Recognition of an ArsR/SmtB family transcription factor by a nanobody

The target, an ArsR/SmtB family transcription factor from Pseudonocardia nigra: MGGRDVEKVFAALGDSTRLKLLRYVLHEEHSVSRCTEYVGLSQGAVSKQLTALARAGVLVRRRANRRTYYRVAEPEVLERMLADAESFLPRTPE

The starting binder, a nanobody of 113 residues: EVQLVESGGGVVQPGGSLRLSCVASRIIVGDRWMAWYRQTPGNQRDWLATITRSGSIEYADSVKGRFTVSRDNAKNTVYLQMNSLRPEDTALYYCRDLRTGYWGQGTLVTVSS

A model of the two together, with the target as the first chain:
């Protein structure tokens, strides 16, 4: 089975909306509707982004009670990746 | 060795407030993603909030609007301000340095009438 390129994982993370969604679902599973409220875009746009993250293996999708939920597949791994990536940035002035 | 010391726990009535402190040594809290968790007996630790290096904060839905995270880099301390406390907030509260995964020893909060 393919699905092997770390490049695909990094490409999935290279979007500001997807990073915002990942922060929101990092520690708590949330429905598509809650994610939509959080980012303030259309539900179709948010669903598309969550689907892309799931196809990259970053999120896991679960259907229950006529709703679709997403959680991070490896929350501690993703959290460290995000924190380490932030270390490349200069500090934000106050 | 990274050391994290939580304090400020105690007994409080429902509706009350507490402020927890997490004093760090051997790391700089302002350079880290720092988080608060809590644990009741027999259960896994529940994530409550994370503050990033840039100061961005995310909260668990169960505490959003009632709990506030802040930090004081001069004191190398992260705080958890807990308002409108409920009996279900009774737990052992931990802070965590997410880079190393180290935990503090915890501070006990009891909310009871």
């Amino acid at each position: 089975m393919g699905g092997r390129d770390v490049e695909k994982v990094f490409a999935a993370l290279g979007d500001s909306t997807r990073l915002k969604l990942l922060r929101y679902v990092l520690h708590e599973e949330h429905s598509v509707s809650r994610c939509t409220e959080y980012v303030g875009l259309s539900q179709g746009a948010v669903s598309k982004q969550l689907t892309a993250l799931a196809r990259a293996g970053v999120l896991v999708r679960r259907r229950a009670n006529r709703r679709t939920y997403y959680r991070v597949a490896e929350p501690e791994v993703l959290e460290r990746m995000l924190a380490d990536a932030e270390s490349f940035l200069p500090r934000t002035p106050e | 060795e990274v050391q994290l010391v939580e304090s400020g726990g105690g007994v409080v009535q429902p509706g009350g407030s507490l402020r927890l402190s997490c004093v760090a040594s051997r790391i700089i809290v302002g350079d880290r993603w720092m988080a608060w968790y809590r644990q009741t007996p027999g259960n896994q630790r529940d994530w409550l909030a994370t503050i990033t290096r840039s100061g961005s904060i995310e909260y668990a839905d169960s505490v959003k609007g009632r709990f506030t995270v802040s930090r004081d880099n001069a004191k190398n301390t992260v705080y958890l301000q807990m308002n409108s406390l409920r009996p279900e907030d009774t737990a052992l509260y931990y802070c965590r340095d997410l880079r190393t995964g180290y935990w503090g020893q915890g501070t006990l909060v009891t909310v009871s009438s």

The site combined helices and loops. One part held target Arg23, His27, Glu28, Arg34 and Tyr38, and the other ran along a helix bearing Glu79, Leu82, Ala83 and Glu86 into a loop with Leu89 and Arg91. The nanobody laid Trp33 of CDR1 against that helix, while its CDR2 reached target Glu86 and Tyr38, with CDR3 and the framework adding further contacts. Residues are numbered sequentially along each chain, not by an antibody scheme.

Each mutant was compared with its parent, the best design up to that point. All the structures and effects described here are predictions from a model, and none was tested by experiment.

Mutant 1. R53M replaced a CDR2 arginine that hydrogen-bonded to the backbone of target Glu86 and Leu89 and lay against the likewise positive Arg91. Carrying this swap, the binder was predicted to be improved in binding over the starting design. Met53 kept a main-chain hydrogen bond to target Glu86 and packed against Glu86 and Ser87. The new packing, or relief from charge repulsion, may have helped in this version of the loop. The swap was carried forward.

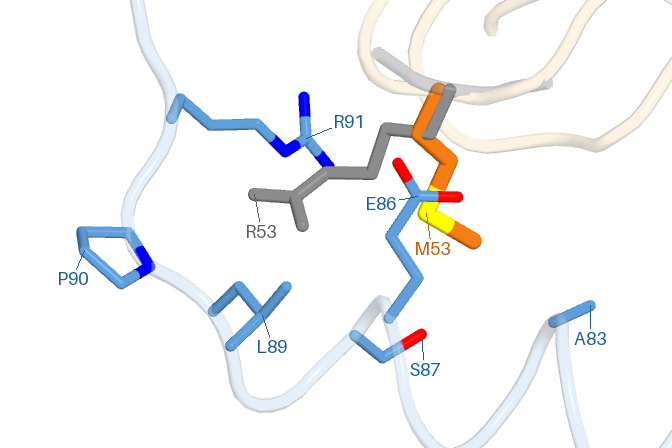
R53M beside target Glu86, Ser87 and Arg91, with the old side chain gray, the new one orange and the target's residues blue. Each close-up shows one of several predicted models, with close polar atoms joined by dashes; the text goes by what most predictions agree on, which may be fewer bonds.

Mutant 2. E58D shortened an acidic CDR2 side chain that rested on target Arg23 and hydrogen-bonded to Tyr38. Computed affinity after the swap stood above that of the parent. Asp58 gave up the bond to Tyr38 and formed a salt bridge with Arg23, probably because the shorter chain placed its carboxylate better. Elsewhere, binder Asn73 gained a hydrogen bond to target Glu94, and binder Trp33 lost its packing against target Arg23. This mutant became the parent.

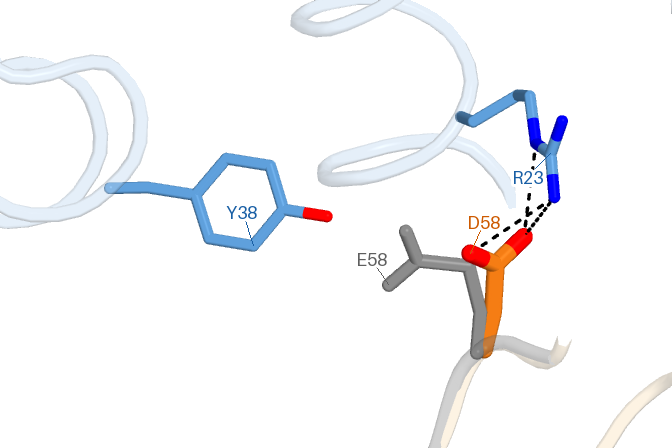
E58D with target Arg23 and Tyr38.

Mutant 3. G30N+S54Y+D58W altered a CDR1 glycine that grazed target Arg91, a CDR2 serine with a backbone hydrogen bond to target Glu86, and the aspartate paired with target Arg23. When these swaps were introduced, the modelled complex was far weaker. No reliable binding geometry emerged. Crowding by the aromatic rings and loss of the salt bridge were plausible causes, but could not be separated.

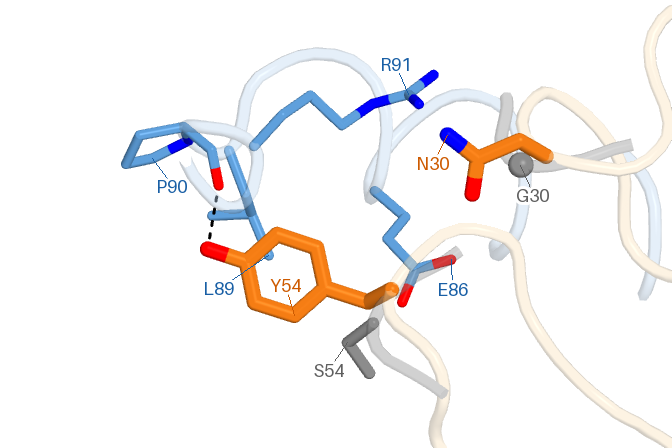
S54Y and G30N near target Glu86, Leu89 and Arg91.

Mutant 4. T52I changed a CDR2 threonine that made only glancing contact with target Arg23 and Glu86. As I read the prediction, the swap was of little consequence for binding. Ile52 packed against both residues, but a hydrocarbon surface may have had little to offer such charged partners. The parent was retained.

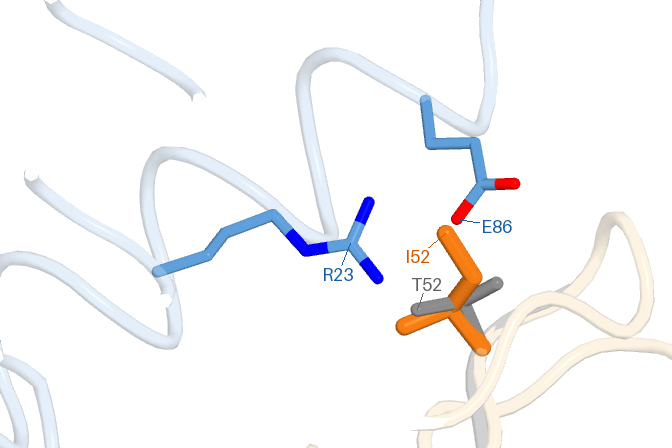
T52I with target Arg23 and Glu86.

Mutant 5. T52N+I57L+D58E changed CDR2 where it faced target Arg23: binder Thr52 and Ile57 brushed that residue, Thr52 also brushed target Glu86, and Asp58 supplied the salt bridge. Carrying these swaps, the binder was predicted to be severely impaired relative to the parent. It could not be placed on the target with confidence. Undoing the favorable swap of mutant 2 probably contributed, although the other changes may have mattered as well.

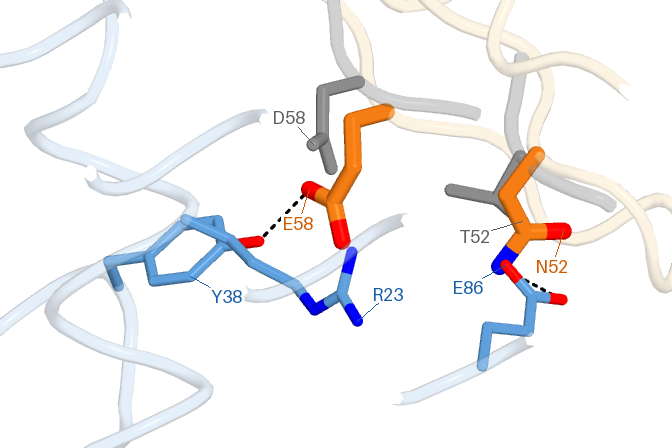
D58E and T52N with target Arg23, Tyr38 and Glu86.

Mutant 6. W33M removed the CDR1 indole that lay across target Glu79, Leu82 and Ala83 and hydrogen-bonded to Glu86. Predicted affinity after the swap fell far below that of the parent. No dependable complex was obtained. Methionine is hydrophobic, but it presumably could replace neither the broad, rigid face of tryptophan nor the hydrogen bond donated by its ring.

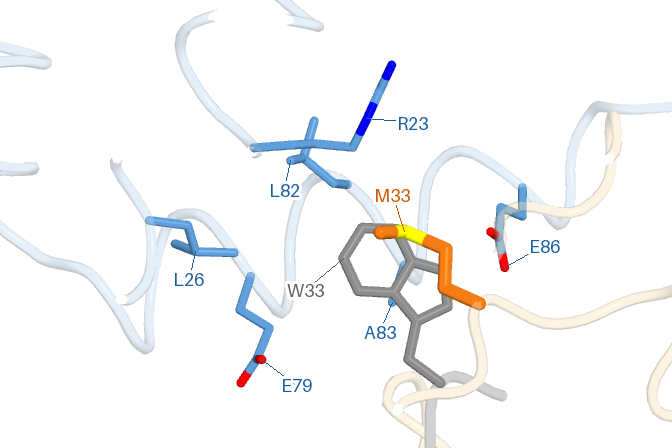
W33M against target Glu79, Leu82, Ala83 and Glu86.

Mutant 7. M53R+S54L+G55A rewrote a stretch of CDR2. Binder Met53 and Ser54 made backbone hydrogen bonds to target Glu86, the methionine also leaned on Glu86 and Ser87, and binder Gly55 had no lasting contact. With these swaps introduced, the computed complex was tighter. Arg53 regained its bonds to the backbone of target Glu86 and Leu89, while Leu54 packed against Glu86, Leu89 and Arg91. Ala55 stayed clear of the target.

Binder Trp33 added packing and Thr52 a hydrogen bond at target Glu86, and framework Asp61 traded a bond to target Glu28 for one to Tyr24. A closer fit around Glu86 may have outweighed the returning charge repulsion, though no swap was isolated. All three were carried forward.

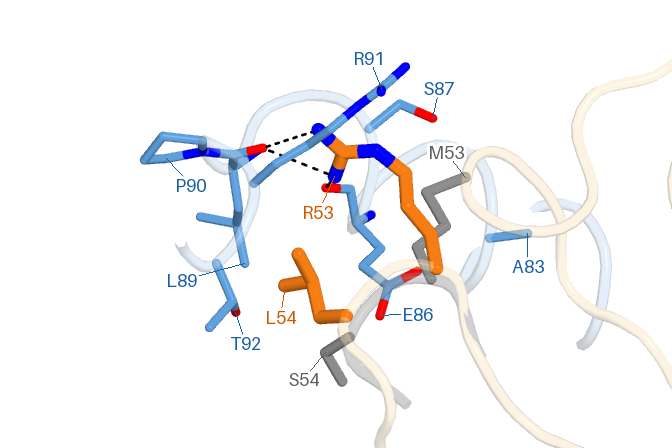
M53R and S54L with target Glu86, Leu89 and Arg91.

Mutant 8. T100S removed a methyl group from a CDR3 residue that had no persistent contact with the target. On my reading of the model, the swap was neutral for binding. Ser100 was equally uninvolved, which probably explained the indifference. The parent stayed as it was.

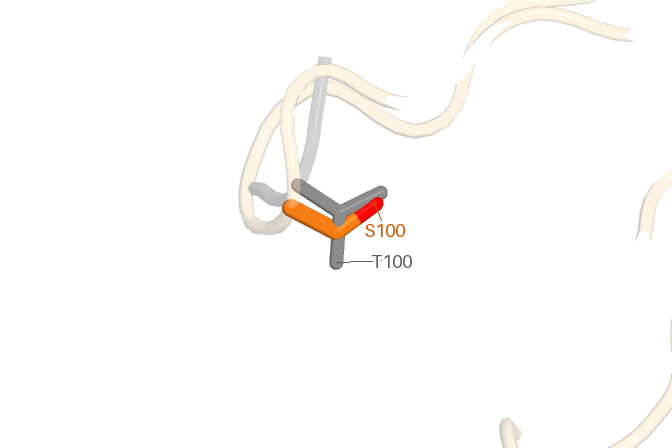
T100S, with no target residue near enough to be drawn.

Mutant 9. R53D+L98M replaced the arginine bonded to the backbone of target Glu86 and Leu89, along with a CDR3 leucine resting on target Glu79. Carrying the pair, the binder was expected to bind far less well than the parent. Its position on the target was left uncertain. An aspartate near target Glu86 could have been repelled, but this mutant did not distinguish that effect from the change in CDR3.

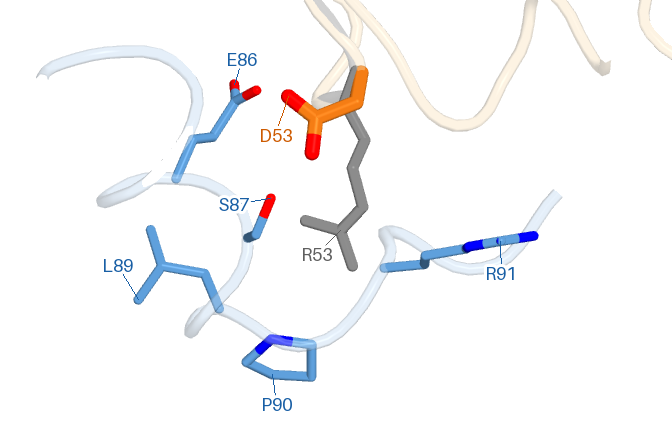
R53D laid onto the parent's pose, near target Glu86, Leu89 and Arg91.

Mutant 10. T50L+L54A+I57Y lay wholly in CDR2. Binder Thr50 skimmed target His27 and Glu79, binder Leu54 packed against target Glu86, Leu89 and Arg91, and binder Ile57 grazed target Arg23. Modelled affinity after these swaps stood far below that of the parent. Ala54 held on to Glu86 alone, Leu50 and Tyr57 made only marginal contact, and binder Trp33 lost its packing on Glu86.

The loss of packing around that part of the target was a likely cause. New salt bridges from binder Arg96 and Arg99 to target Glu76 and Asp84 did not compensate, nor did a hydrogen bond from binder Trp47 to target His27.

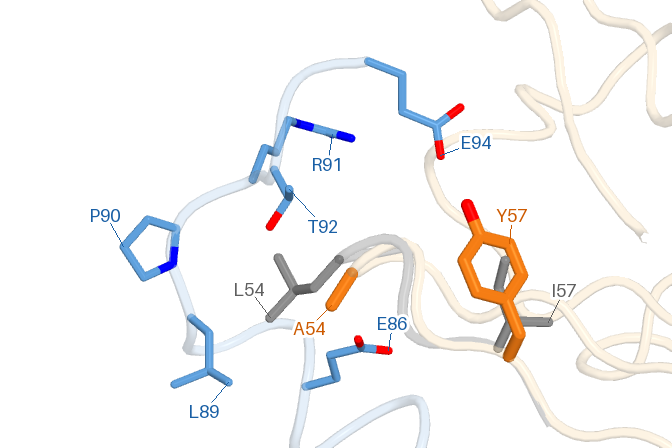
L54A and I57Y with target Glu86, Leu89 and Arg91.

Mutant 11. R53L+S56K+D58T removed the arginine that bonded to the target backbone, together with the CDR2 serine and aspartate that held target Arg23 by a hydrogen bond and a salt bridge. When the swaps were introduced, the predicted complex was weaker. Leu53 packed against target Ala83 and Glu86, Thr58 against Arg23 and Tyr24, and Lys56 brought a positive charge up to Arg23. Binder Leu54 lost its bond to Glu86 and its packing on Arg91. The new contacts apparently did not repay the loss of complementary polar ones.

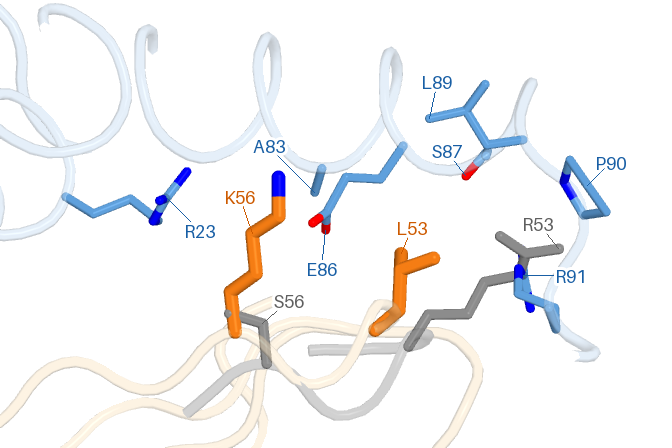
R53L and S56K with target Arg23, Ala83 and Glu86.

Mutant 12. R96Y+T100S changed two CDR3 residues, neither in steady contact with the target in the parent. As I interpret the computation, the pair was a gain for binding. Neither new residue engaged the target, although binder Asp61 recovered its backbone hydrogen bond to target Glu28. Since T100S alone had been neutral, R96Y was probably responsible, by itself or with the serine, but the contacts did not show why. Both swaps passed into the parent.

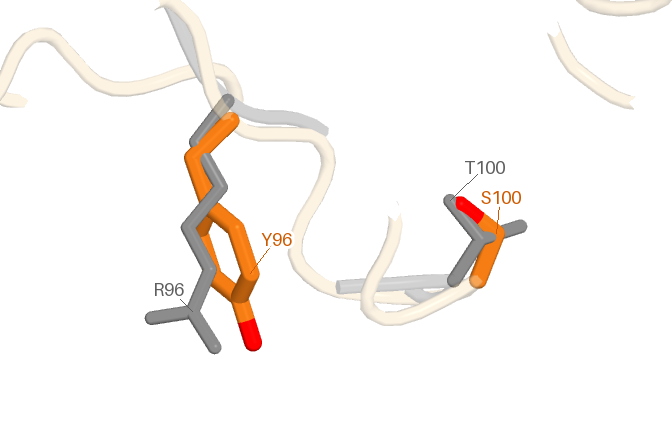
R96Y and T100S, with no target residue near enough to be drawn.

Mutant 13. G30N added a side chain at the CDR1 position that lightly touched target Arg91. Carrying it, the binder was essentially unchanged in predicted binding. Asn30 made a backbone hydrogen bond to Arg91, but binder Arg71 now lay near that same positive residue, and binder Trp47 lost its packing on target Glu28. These effects may have cancelled, and the swap was not kept.

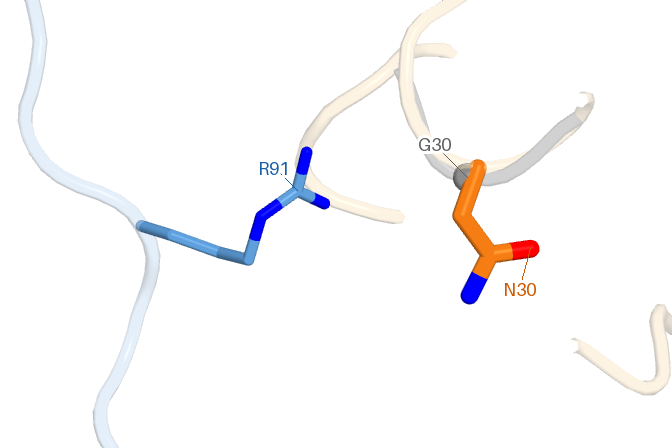
G30N beside target Arg91.

Mutant 14. R53D reversed the charge of the residue that bonded to the backbone of target Glu86 and Leu89 and packed against Arg91. Expected affinity after this single swap stood far below that of the parent. The model settled on no trustworthy arrangement. An aspartate side chain cannot donate hydrogen bonds to backbone carbonyls, but neither can methionine, which had been accepted earlier. Repulsion from target Glu86 was therefore the likelier reason, despite the positive Arg91 nearby.

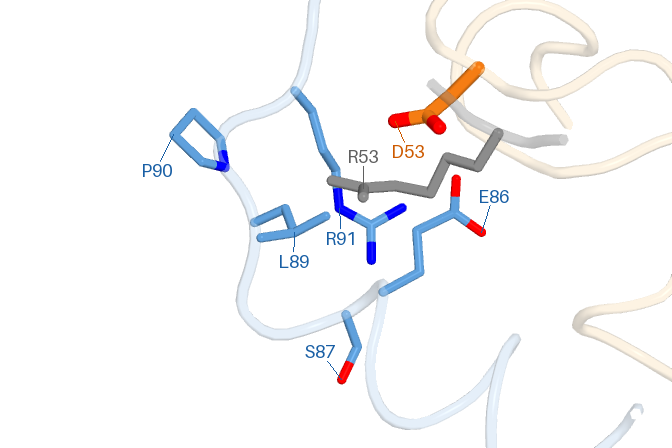
R53D with target Glu86, Leu89 and Arg91.

Mutant 15. T52I+D58R replaced a threonine that by now hydrogen-bonded to target Glu86 and the aspartate paired with target Arg23. With both swaps introduced, the computed complex was much weaker. Its geometry could not be established. Setting arginine against arginine was a probable cause, though T52I, harmless in mutant 4, now also had a hydrogen bond to lose.

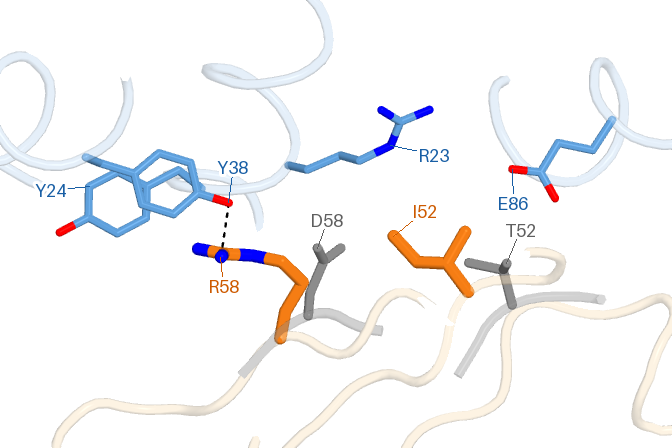
D58R and T52I with target Arg23, Tyr24, Tyr38 and Glu86.

Mutant 16. G30M+I57H+D58L changed the glycine and isoleucine that brushed target Arg91 and Arg23, respectively, and the aspartate bridged to Arg23. Judged by the prediction, the combination was a loss for binding. Met30 packed against Arg91, His57 found no stable partner, and Leu58 kept the packing on Arg23 without the salt bridge. Binder Thr52 and Ser56 also lost their hydrogen bonds to target Glu86 and Arg23, suggesting that the polar network of CDR2 had loosened.

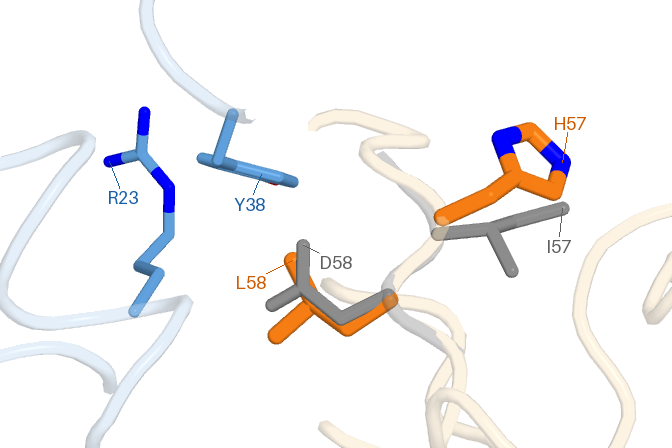
D58L and I57H with target Arg23 and Tyr38.

Mutant 17. W33N put a small amide in place of the indole that covered target Glu79, Leu82, Ala83 and Glu86 and hydrogen-bonded to the last of these. Carrying this swap, the binder was greatly impaired in modelled binding. No credible placement was found. Asparagine can donate a hydrogen bond and methionine offers nonpolar surface, yet neither sufficed, which suggested a need for the large ring that provides both.

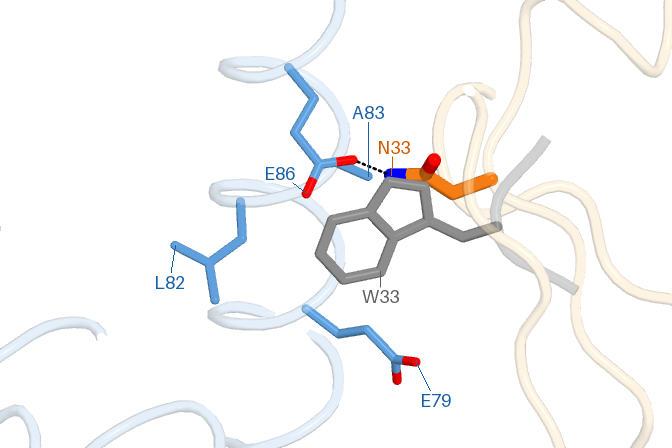
W33N against target Glu79, Leu82, Ala83 and Glu86.

Mutant 18. L54F+D58R+L98Q altered the leucine lying on target Glu86, Leu89 and Arg91, the aspartate paired with target Arg23, and the leucine on target Glu79. Predicted affinity after these swaps lay far below that of the parent. The structure was too uncertain for contacts to be assigned. As in mutant 15, Arg58 may have been repelled by target Arg23, but the bulkier Phe54 and the polar Gln98 could also have contributed.

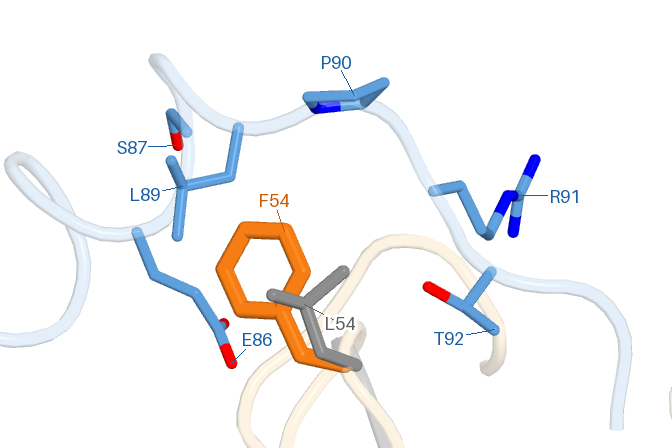
L54F laid onto the parent's pose, near target Glu86, Leu89 and Arg91.

The best design overall was mutant 12, which differed from the start by S54L+G55A+E58D+R96Y+T100S. It was predicted to bind far better than the starting nanobody, and its interface was modelled with confidence.

Its sequence: EVQLVESGGGVVQPGGSLRLSCVASRIIVGDRWMAWYRQTPGNQRDWLATITRLASIDYADSVKGRFTVSRDNAKNTVYLQMNSLRPEDTALYYCYDLRSGYWGQGTLVTVSS

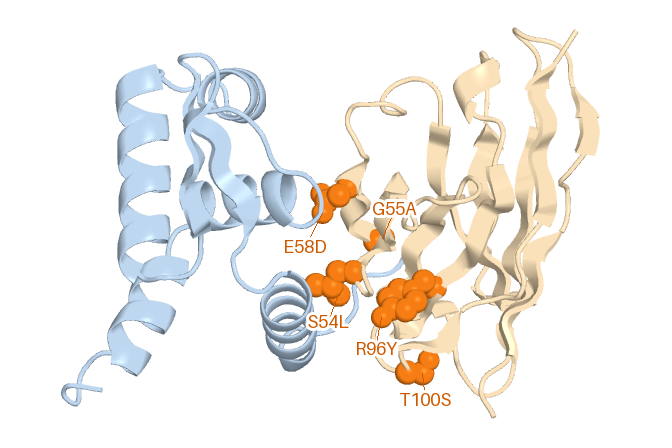
The whole final complex, with the target pale blue, the binder pale orange and the side chains that differ from the start as orange spheres.

The predictions favored a binder organized around target Glu86 and Arg23. At Glu86 they favored tryptophan at binder position 33, covering the helix and donating a hydrogen bond, with leucine at 54 extending the packing to target Leu89 and Arg91. Binder Thr52 and Arg53 added hydrogen bonds there, although isoleucine at 52 and methionine at 53 were acceptable in an earlier version of the loop. At target Arg23 they favored a short acidic side chain, aspartate at binder position 58, accompanied by a hydrogen bond from Ser56.

Around this core, binder Asp31, Asp61 and Arg71 formed salt bridges with target Arg91, Arg34 and Glu94, respectively. Binder Trp47 lay on target His27 and Glu28, and binder Leu98 on target Glu79. Tyr96, together with Ser100, was favored in CDR3 without any steady contact of its own.

The predictions argued most directly against replacing binder Trp33 with a smaller residue and against aspartate at 53. On the less direct evidence of combined swaps, they also disfavored trimming Leu54 to alanine, giving up Asp58, and placing a positive charge at 56 or 58 opposite target Arg23.